Target, dihydroneopterin aldolase/epimerase domain-containing protein from Helicobacter: MPQSYEIVLENLSTQVIIGTLPSERERAQRVRIEAYICYERDGEAFLDYAQVRESIITHLQQARYYLLEEACDGVVAMLCARFPLITKLTLTLKKPDIFQDCCVGIRKSYP

Starting binder, a nanobody: EVQLVESGGGLVQAGGSLRLSCVASGIGYRLNFMAWYRQPPGNERDWVATIYFKVTLYADSVKGRFTVSRDNAKNTLYLQMNSLEPEDTATYYCWDRALKIWGQGTLVTVSS

Structure prediction before any mutation:
Amino acid sequence: MPQSYEIVLENLSTQVIIGTLPSERERAQRVRIEAYICYERDGEAFLDYAQVRESIITHLQQARYYLLEEACDGVVAMLCARFPLITKLTLTLKKPDIFQDCCVGIRKSYP
Amino acid sequence: EVQLVESGGGLVQAGGSLRLSCVASGIGYRLNFMAWYRQPPGNERDWVATIYFKVTLYADSVKGRFTVSRDNAKNTLYLQMNSLEPEDTATYYCWDRALKIWGQGTLVTVSS
């Protein structure tokens, strides 16, 4: 019988090029990442959360997305392609440094 | 009820091009999270490309040579394959990740 588990990834931060403003295209900014990733395990197969973490960071740094919505779609697509065991996930990407009084972000659930 | 049917495979010389199509049928069905895989003779299926909304992703072995796209009005997924190499010889399958449905495949043979 398959067993369901969820990777909990909270408070991950990295510097990425993201956004549409000229300054955002030239200078990396901090992005805060939260992910909750469900997978099924049958036998000895498992989802390595260290590889998941590194894949997210590397993808965001390489892709240089314009919109947080696009970044969410891209990370979802990349994770699902690289890690077939994933059955569903919720991803939040935030730009914590663009406003003095709030932290804004985009959340996406797959499916 | 949902079926995926690939076409466009065939024999082609190295350096040539092919365009594969995957036509989806089913009431109310729309393409969403789609991928192309390929199975070389005697080997396992390997991931080739993924399309999800405006995001496209490619395996390193095909990046720069293959382009995945779709026409939502025709419920058709495409794979444009350029600069084909003998190592691209495989049966190519389209895949709907959400429904976990495969097409029946189309054979591509690249001769040297």
């Amino acid at each position: 019988m398959p067993q369901s588990y969820e990777i909990v990834l909270e408070n991950l931060s990295t510097q990425v090029i993201i956004g549409t403003l000229p300054s955002e295209r030239e200078r990396a900014q901090r992005v805060r990442i939260e992910a909750y990733i469900c997978y099924e395990r049958d036998g000895e197969a498992f989802l390595d959360y260290a590889q998941v973490r590194e894949s997210i960071i590397t993808h965001l740094q390489q892709a240089r997305y314009y919109l947080l919505e696009e970044a969410c779609d891209g990370v979802v697509a990349m994770l699902c392609a690289r890690f077939p065991l994933i059955t569903k996930l919720t991803l939040t990407l935030k730009k914590p440094d663009i406003f003095q009084d709030c932290c804004v972000g985009i959340r996406k659930s797959y499916p | 009820e949902v079926q995926l049917v690939e076409s466009g495979g065939g024999l082609v010389q190295a350096g040539g091009s092919l365009r594969l199509s995957c036509v989806a049928s089913g009431i109310g069905y729309r393409l969403n999270f789609m991928a192309w895989y390929r199975q070389p003779p005697g080997n396992e299926r390997d991931w080739v490309a993924t399309i999800y909304f405006k995001v496209t992703l490619y395996a390193d072995s095909v990046k720069g040579r293959f382009t995945v796209s779709r026409d939502n009005a025709k419920n058709t997924l495409y794979l444009q394959m350029n600069s084909l190499e003998p190592e691209d010889t495989a049966t190519y399958y389209c895949w709907d990740r959400a429904l976990k449905i495969w097409g029946q495949g189309t054979l591509v043979t690249v001769s040297s």

The site comprised a helical stretch of the target around D73 to A81, the loop that follows it, and the strand carrying K108 and Y110. The starting binder met it with F33 in CDR1, W47 in the framework, Y52, F53, V55 and L57 in CDR2, and R97 in CDR3. Numbering is sequential along each chain rather than by an antibody scheme, and edited positions are always the binder's. All structures and binding effects described here came from prediction, with no laboratory measurement.

## Design 1: positions 33 and 57

The edits were F to Y at position 33 and L to E at position 57. F33 had rested against target V76, A77, C80 and Y110, and L57 against A77 and M78. The design ranked far worse than the start, with no reliable binding pose. Both edits brought polar groups to a largely nonpolar surface, so either could have been responsible.

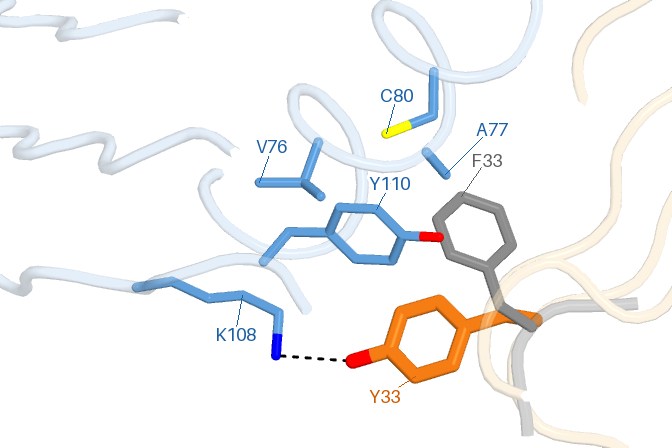
F to Y at position 33, with the old side chain gray, the new one orange, and target V76, A77, C80, K108 and Y110 blue. Dashes in these pictures mark polar contacts in a single prediction; only those that persist from model to model count as bonds in the text.

## Design 2: position 33

F to Q at position 33 altered only the residue covering target V76, A77, C80 and Y110. This was a much poorer predicted binder than the start, and its placement was uncertain. A polar amide probably suited this hydrophobic patch badly.

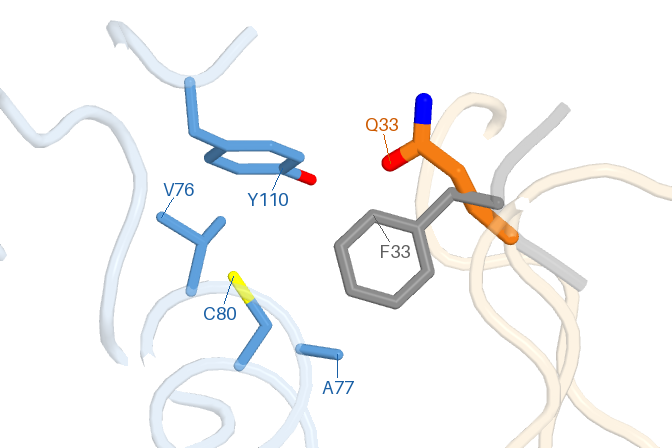
F to Q at position 33, with target V76, A77, C80 and Y110.

## Design 3: positions 33, 53 and 54

This design combined F to V at position 33, F to L at position 53 and K to R at position 54. F33 had covered the hydrophobic patch, F53 had touched target D73, and K54 had no stable partner. It ranked level with the start, which was retained. V33 still reached target C80 and Y110, L53 met D73, and R54 remained free. A small nonpolar residue apparently sufficed at position 33.

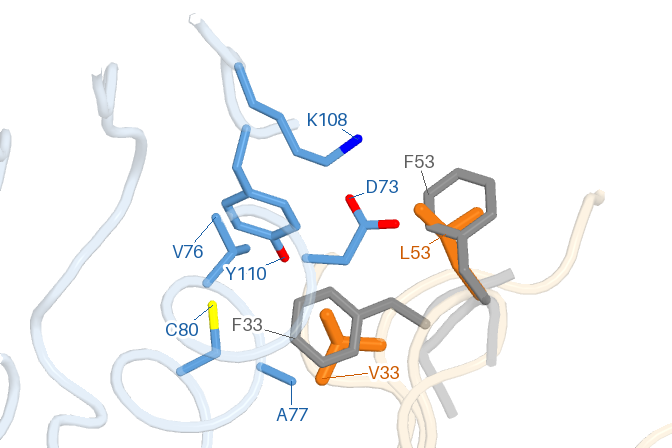
F to V at position 33 and F to L at position 53, with target D73, V76, A77, C80 and Y110.

## Design 4: positions 33 and 100

F to V at position 33, on the same patch, was paired with K to R at position 100, where lysine had made no lasting contact. The design ranked better than the start, and both edits were carried forward. V33 touched target C80 and Y110, while R100 hydrogen-bonded to the backbone of P84 and I86. Binder N32 gained a bond to the target's P111 backbone, and R97 added contacts with F83 and P84. Arginine's guanidinium group can bridge backbone carbonyls, a plausible source of the gain, although that edit was not tested alone.

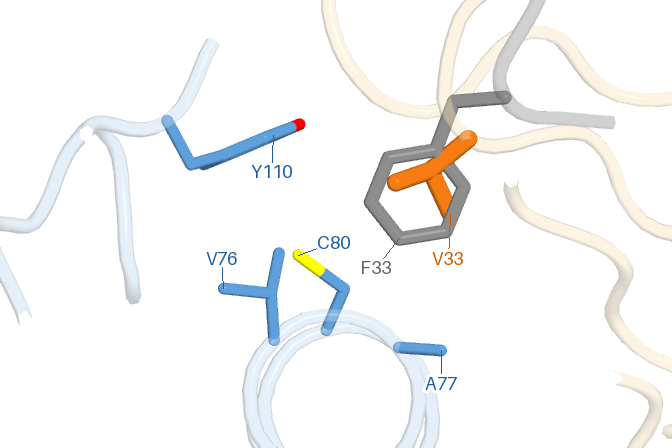
F to V at position 33, with target V76, A77, C80 and Y110.

## Design 5: position 55

V to T at position 55 changed a residue lying against target D73 and G74. The result ranked worse than design 4, the best design so far. T55 touched G74 and A77 instead, and binder N32 lost its bond to target P111. A hydroxyl with no hydrogen-bond partner may have carried a cost in this background.

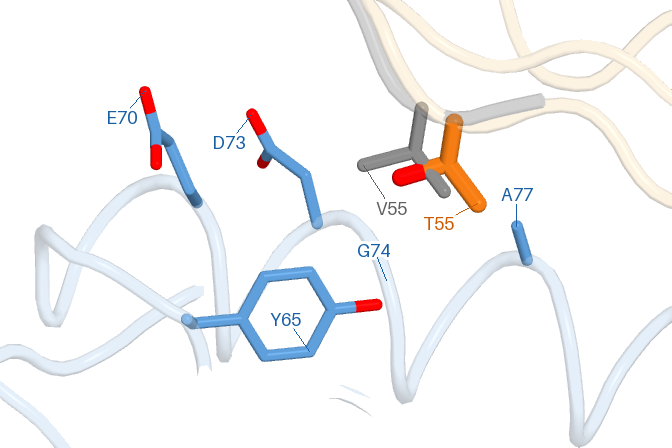
V to T at position 55, with target D73, G74 and A77.

## Design 6: position 32

The edit was N to E at position 32, whose asparagine had bonded to the target's P111 backbone. It gave a far poorer predicted binder than design 4. E32 bonded to target Y110, but binder A98 lost its backbone bond to that residue, Y52 left D73, and R97 left P84. Despite new contacts from binder T50 and V55, the longer, charged side chain seemed to unsettle the interface.

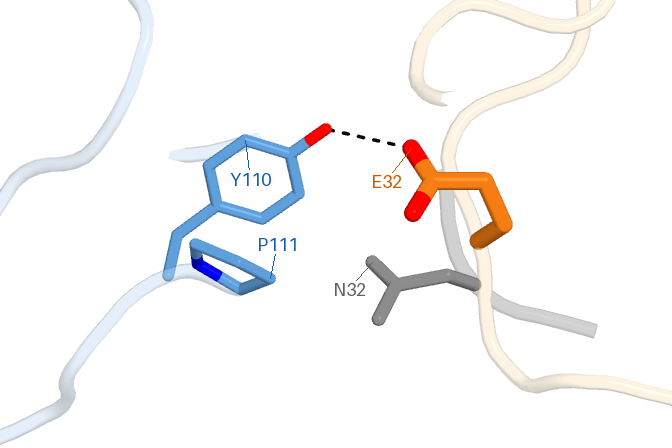
N to E at position 32, with target Y110 and P111.

## Design 7: positions 50 and 97

T to W at position 50 accompanied R to L at position 97. T50 had only grazed target A77 and A81, whereas R97 had bonded to the backbone of C80, F83 and I86. The design ranked far below design 4 and could not be placed reliably. Leucine cannot make those side-chain hydrogen bonds, and tryptophan may have crowded the helix.

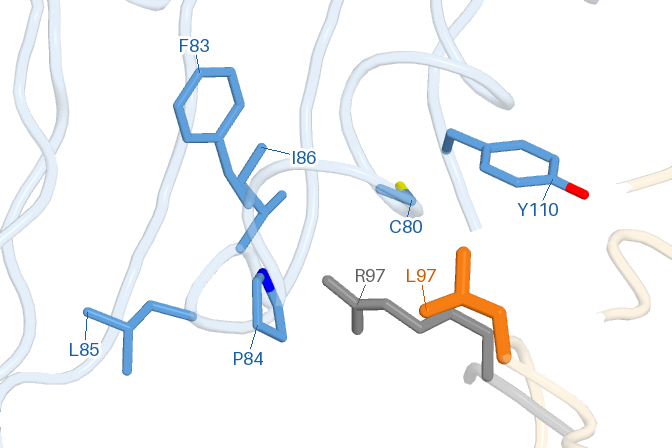
R to L at position 97, with target C80, F83, P84 and I86.

## Design 8: positions 50 and 100

Here the edits were T to L at position 50, at the margin of target A77 and A81, and R to S at position 100, which had held the P84 and I86 backbone. This was a poorer predicted binder than design 4. L50 made fuller contact with both alanines, but S100 engaged nothing, and among other shifts binder W47 and L57 lost target A81 and M78, respectively. The added packing probably did not repay these losses.

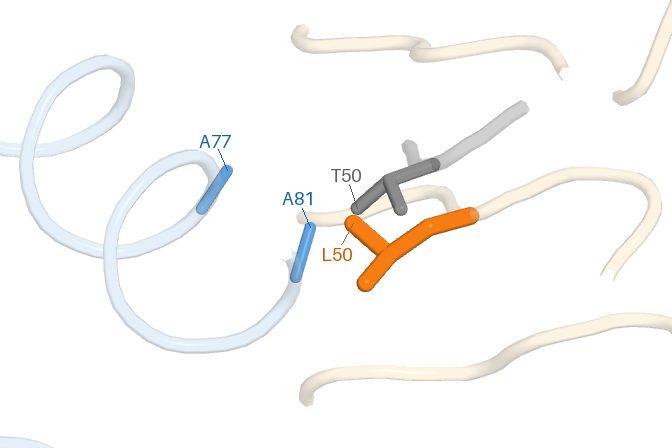
T to L at position 50, with target A77 and A81.

## Design 9: positions 50, 52 and 100

The edits were T to Y at position 50, Y to N at position 52 and R to F at position 100. T50 had skimmed the helix, and R100 had bonded to the loop. Y52 had lain across target D73, V76, A77 and K108, hydrogen-bonding to K108. The design ranked far worse than design 4, with no dependable pose. Removing anchors on both helix and loop was a likely cause.

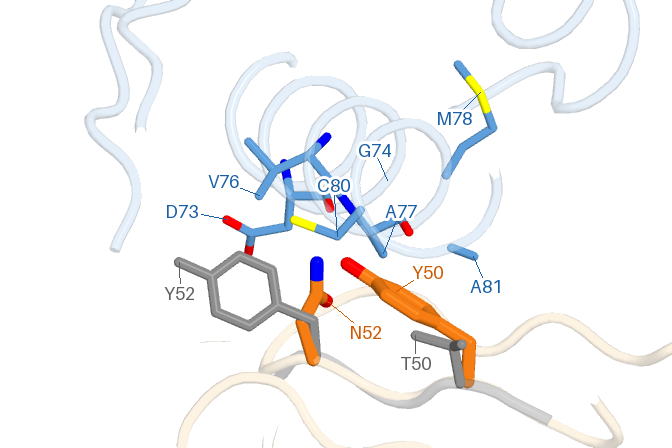
Y to N at position 52 and T to Y at position 50, overlaid on the earlier design's pose, with target D73, V76, A77 and A81.

## Design 10: positions 32, 97 and 98

N to H at position 32 joined R to H at position 97 and A to L at position 98. N32 had bonded to target P111 and R97 to the C80, F83 and I86 backbone; A98 had touched P111 and bonded to Y110 through its own backbone. The combination ranked worse than design 4. H32 lost contact and L98 kept only P111, while H97 touched C80 and bonded to I86 and Y110. The losses at positions 32 and 98 may have mattered, but no edit was isolated.

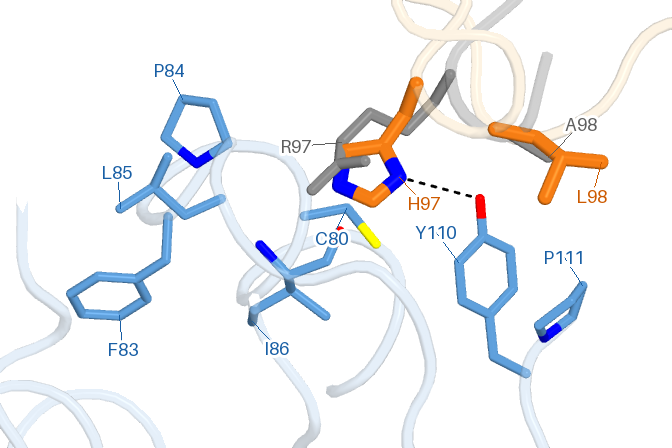
R to H at position 97 and A to L at position 98, with target C80, I86, Y110 and P111.

## Design 11: positions 52 and 100

Y to Q at position 52 and R to Y at position 100 changed the residues bonded to target K108 and to the P84 and I86 backbone. A much poorer predicted binder than design 4 resulted, without a settled pose. Both replacements can hydrogen-bond, so shape and reach probably mattered as well.

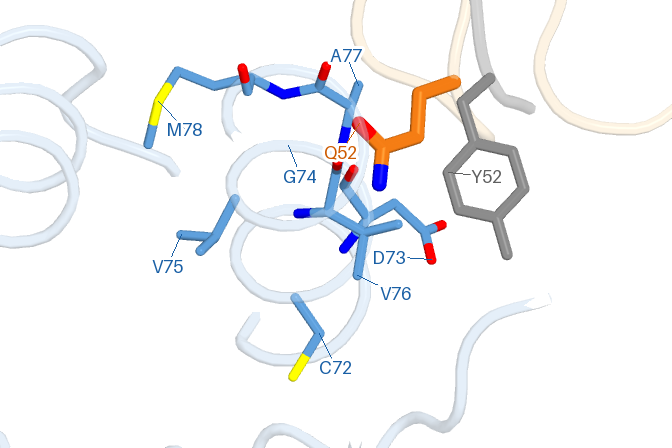
Y to Q at position 52, overlaid on the earlier design's pose, with target D73, V76 and A77.

## Design 12: positions 53, 55 and 100

This design carried F to L at position 53, V to G at position 55 and R to S at position 100. The old residues had met target D73, the D73 and G74 pair, and the loop backbone, respectively. It ranked far worse than design 4, and its docking was uncertain. L53 and S100 had each appeared in designs that kept a pose, suggesting that glycine's missing side chain, or the combined losses, hurt.

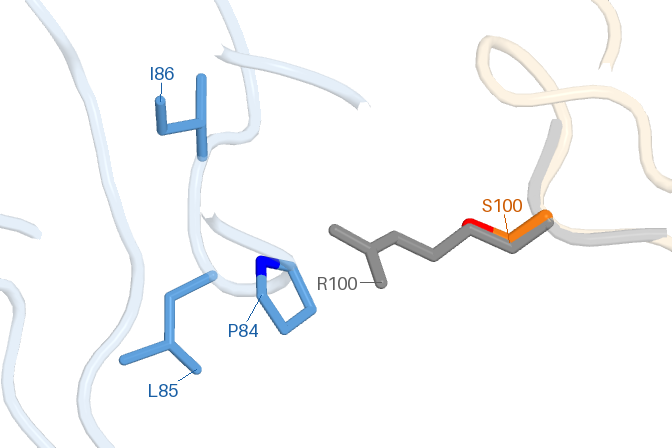
R to S at position 100, overlaid on the earlier design's pose, with target P84, L85 and I86.

## Design 13: position 98

A to N at position 98 changed the residue that touched target P111 and bonded through its backbone to Y110. It was a better predicted binder than design 4 and became the best design so far. N98 showed only the P111 contact, so the contacts did not explain the gain.

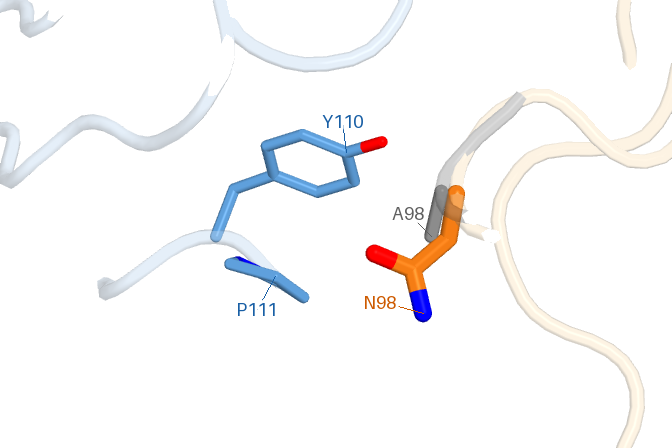
A to N at position 98, with target Y110 and P111.

## Design 14: positions 29, 55 and 97

The edits were Y to I at position 29, V to T at position 55 and R to H at position 97. Y29 had no steady partner, V55 had touched target D73 and G74, and R97 had bonded to the C80, F83 and I86 backbone. The design ranked better than design 13, and all three edits were kept.

I29 made no stable contact, and T55 met target G74 and A77. H97 retained the I86 bond and nestled against C80, P84 and Y110. Binder N98 traded target P111 for a hydrogen bond to Y110, and F53 drew back from D73. Closer engagement of Y110 may have helped, but T55 and H97 had each appeared in poorer designs, so credit belonged to the combination.

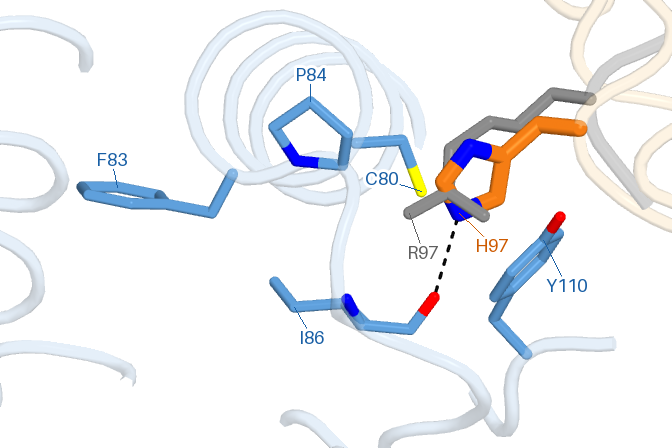
R to H at position 97, with target C80, P84, I86 and Y110.

## Design 15: position 53

F to H at position 53 replaced a ring that by now only brushed target D73 and K108. The ranking was essentially unchanged, and design 14 remained the best design so far. H53 touched D73 and bonded to K108, perhaps gaining little because those charged residues could interact equally well with water.

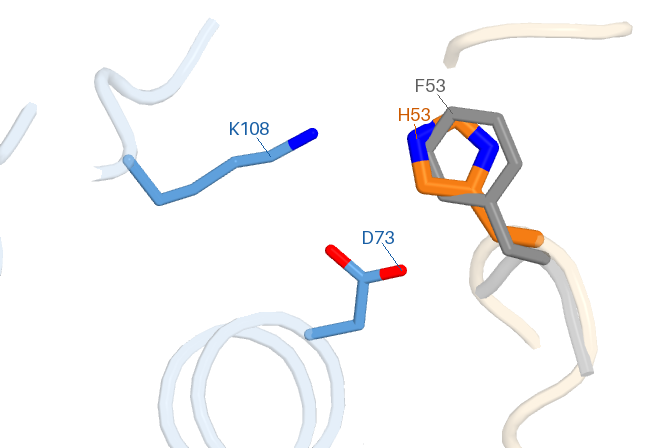
F to H at position 53, with target D73 and K108.

## Design 16: positions 52 and 98

Y to K at position 52 came with N to V at position 98. Y52 had spanned the helix and target K108, and N98 had touched and bonded to Y110. The design ranked far worse than design 14, with no credible pose. Lysine removed the ring and put positive charge near K108, while valine lacked a hydrogen-bonding side chain; either could have been costly.

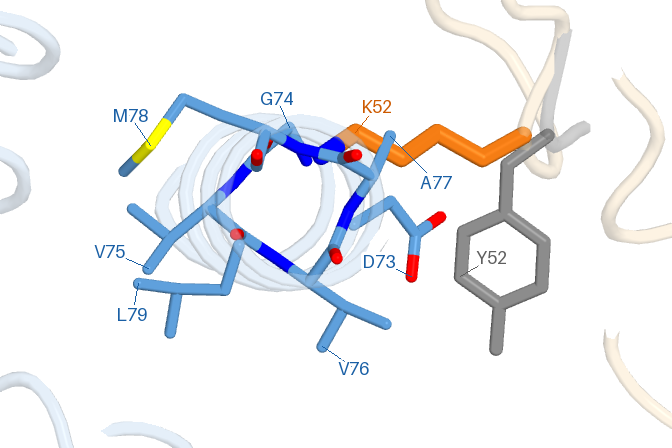
Y to K at position 52, overlaid on the earlier design's pose, with target D73, V76 and A77.

## Design 17: positions 50, 52 and 55

The edits were T to R at position 50, Y to N at position 52 and T to K at position 55. All three old residues had met target A77, T50 only faintly. This was a far poorer predicted binder than design 14, and its position was unresolved. Long, charged side chains probably fitted badly against the helix's small nonpolar residues, compounding the loss of tyrosine.

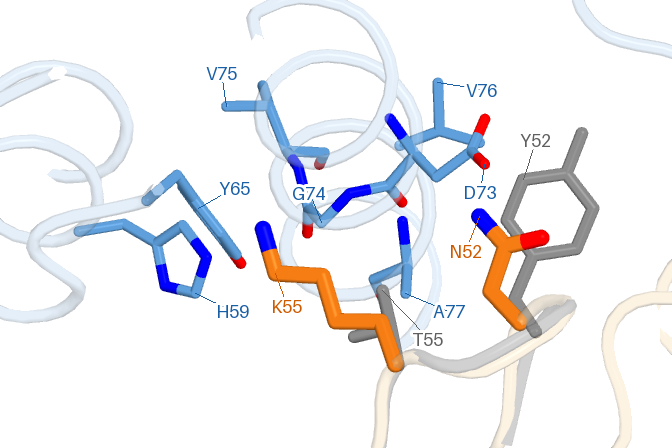
Y to N at position 52 and T to K at position 55, overlaid on the earlier design's pose, with target D73, G74, V76 and A77.

## Design 18: positions 50, 53 and 98

T to V at position 50, F to P at position 53 and N to D at position 98 were combined. T50 and F53 had made only marginal contact, whereas N98 had bonded to target Y110. The design ranked far below design 14 and lacked a trustworthy pose. Proline may have distorted CDR2, or aspartate's charge may have been unwelcome near Y110.

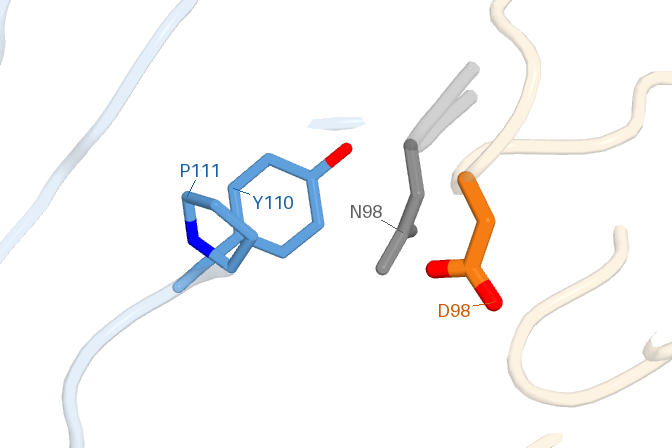
N to D at position 98, with target Y110 and P111.

## Design 19: positions 53, 97 and 100

The edits were F to Y at position 53, H to L at position 97 and R to K at position 100. F53 had been peripheral, while H97 and R100 had both bonded to the target's I86 backbone. The outcome was a much poorer predicted binder than design 14, with no reliable placement. Leucine could not bond through its side chain, and lysine had not engaged the loop in the starting design, so the hold on the loop probably failed.

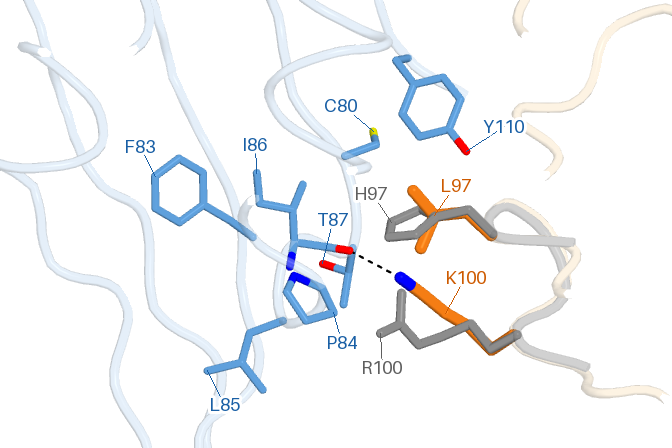
H to L at position 97 and R to K at position 100, with target C80, P84, I86 and Y110.

## Final design

Design 14 was the best overall and ranked far better than the start, with a confidently predicted interface. It differed from the start by I29, V33, T55, H97, N98 and R100.

Final sequence: EVQLVESGGGLVQAGGSLRLSCVASGIGIRLNVMAWYRQPPGNERDWVATIYFKTTLYADSVKGRFTVSRDNAKNTLYLQMNSLEPEDTATYYCWDHNLRIWGQGTLVTVSS

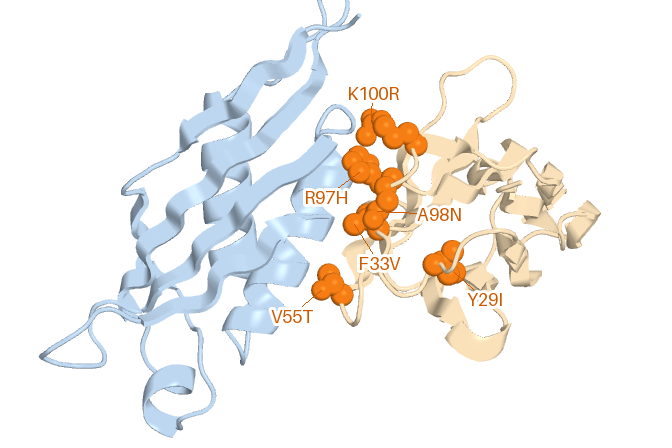
The whole final complex, with the target pale blue, the binder pale orange, and side chains that differ from the start as orange spheres.

## What the predictions favored

Against the target's helix, the predictions favored mostly nonpolar coverage: valine or phenylalanine at binder position 33 against C80, W47 against A81, and L57 against A77 and M78. Y52 offered both a ring for the helix and a hydrogen bond to target K108. Every design replacing it ranked far worse, though always with other edits. Position 55 suited valine or threonine, depending on the background, and position 53 tolerated some variation.

At the target's loop and strand, the predictions favored hydrogen-bonding side chains: R100 for the P84 and I86 backbone, histidine or arginine at position 97, and N98 beside Y110. The clearest things to avoid were glutamine at position 33 and glutamate at position 32. Combined edits also argued against leucine at position 97, replacing T50 or R100, and adding charge against the helix.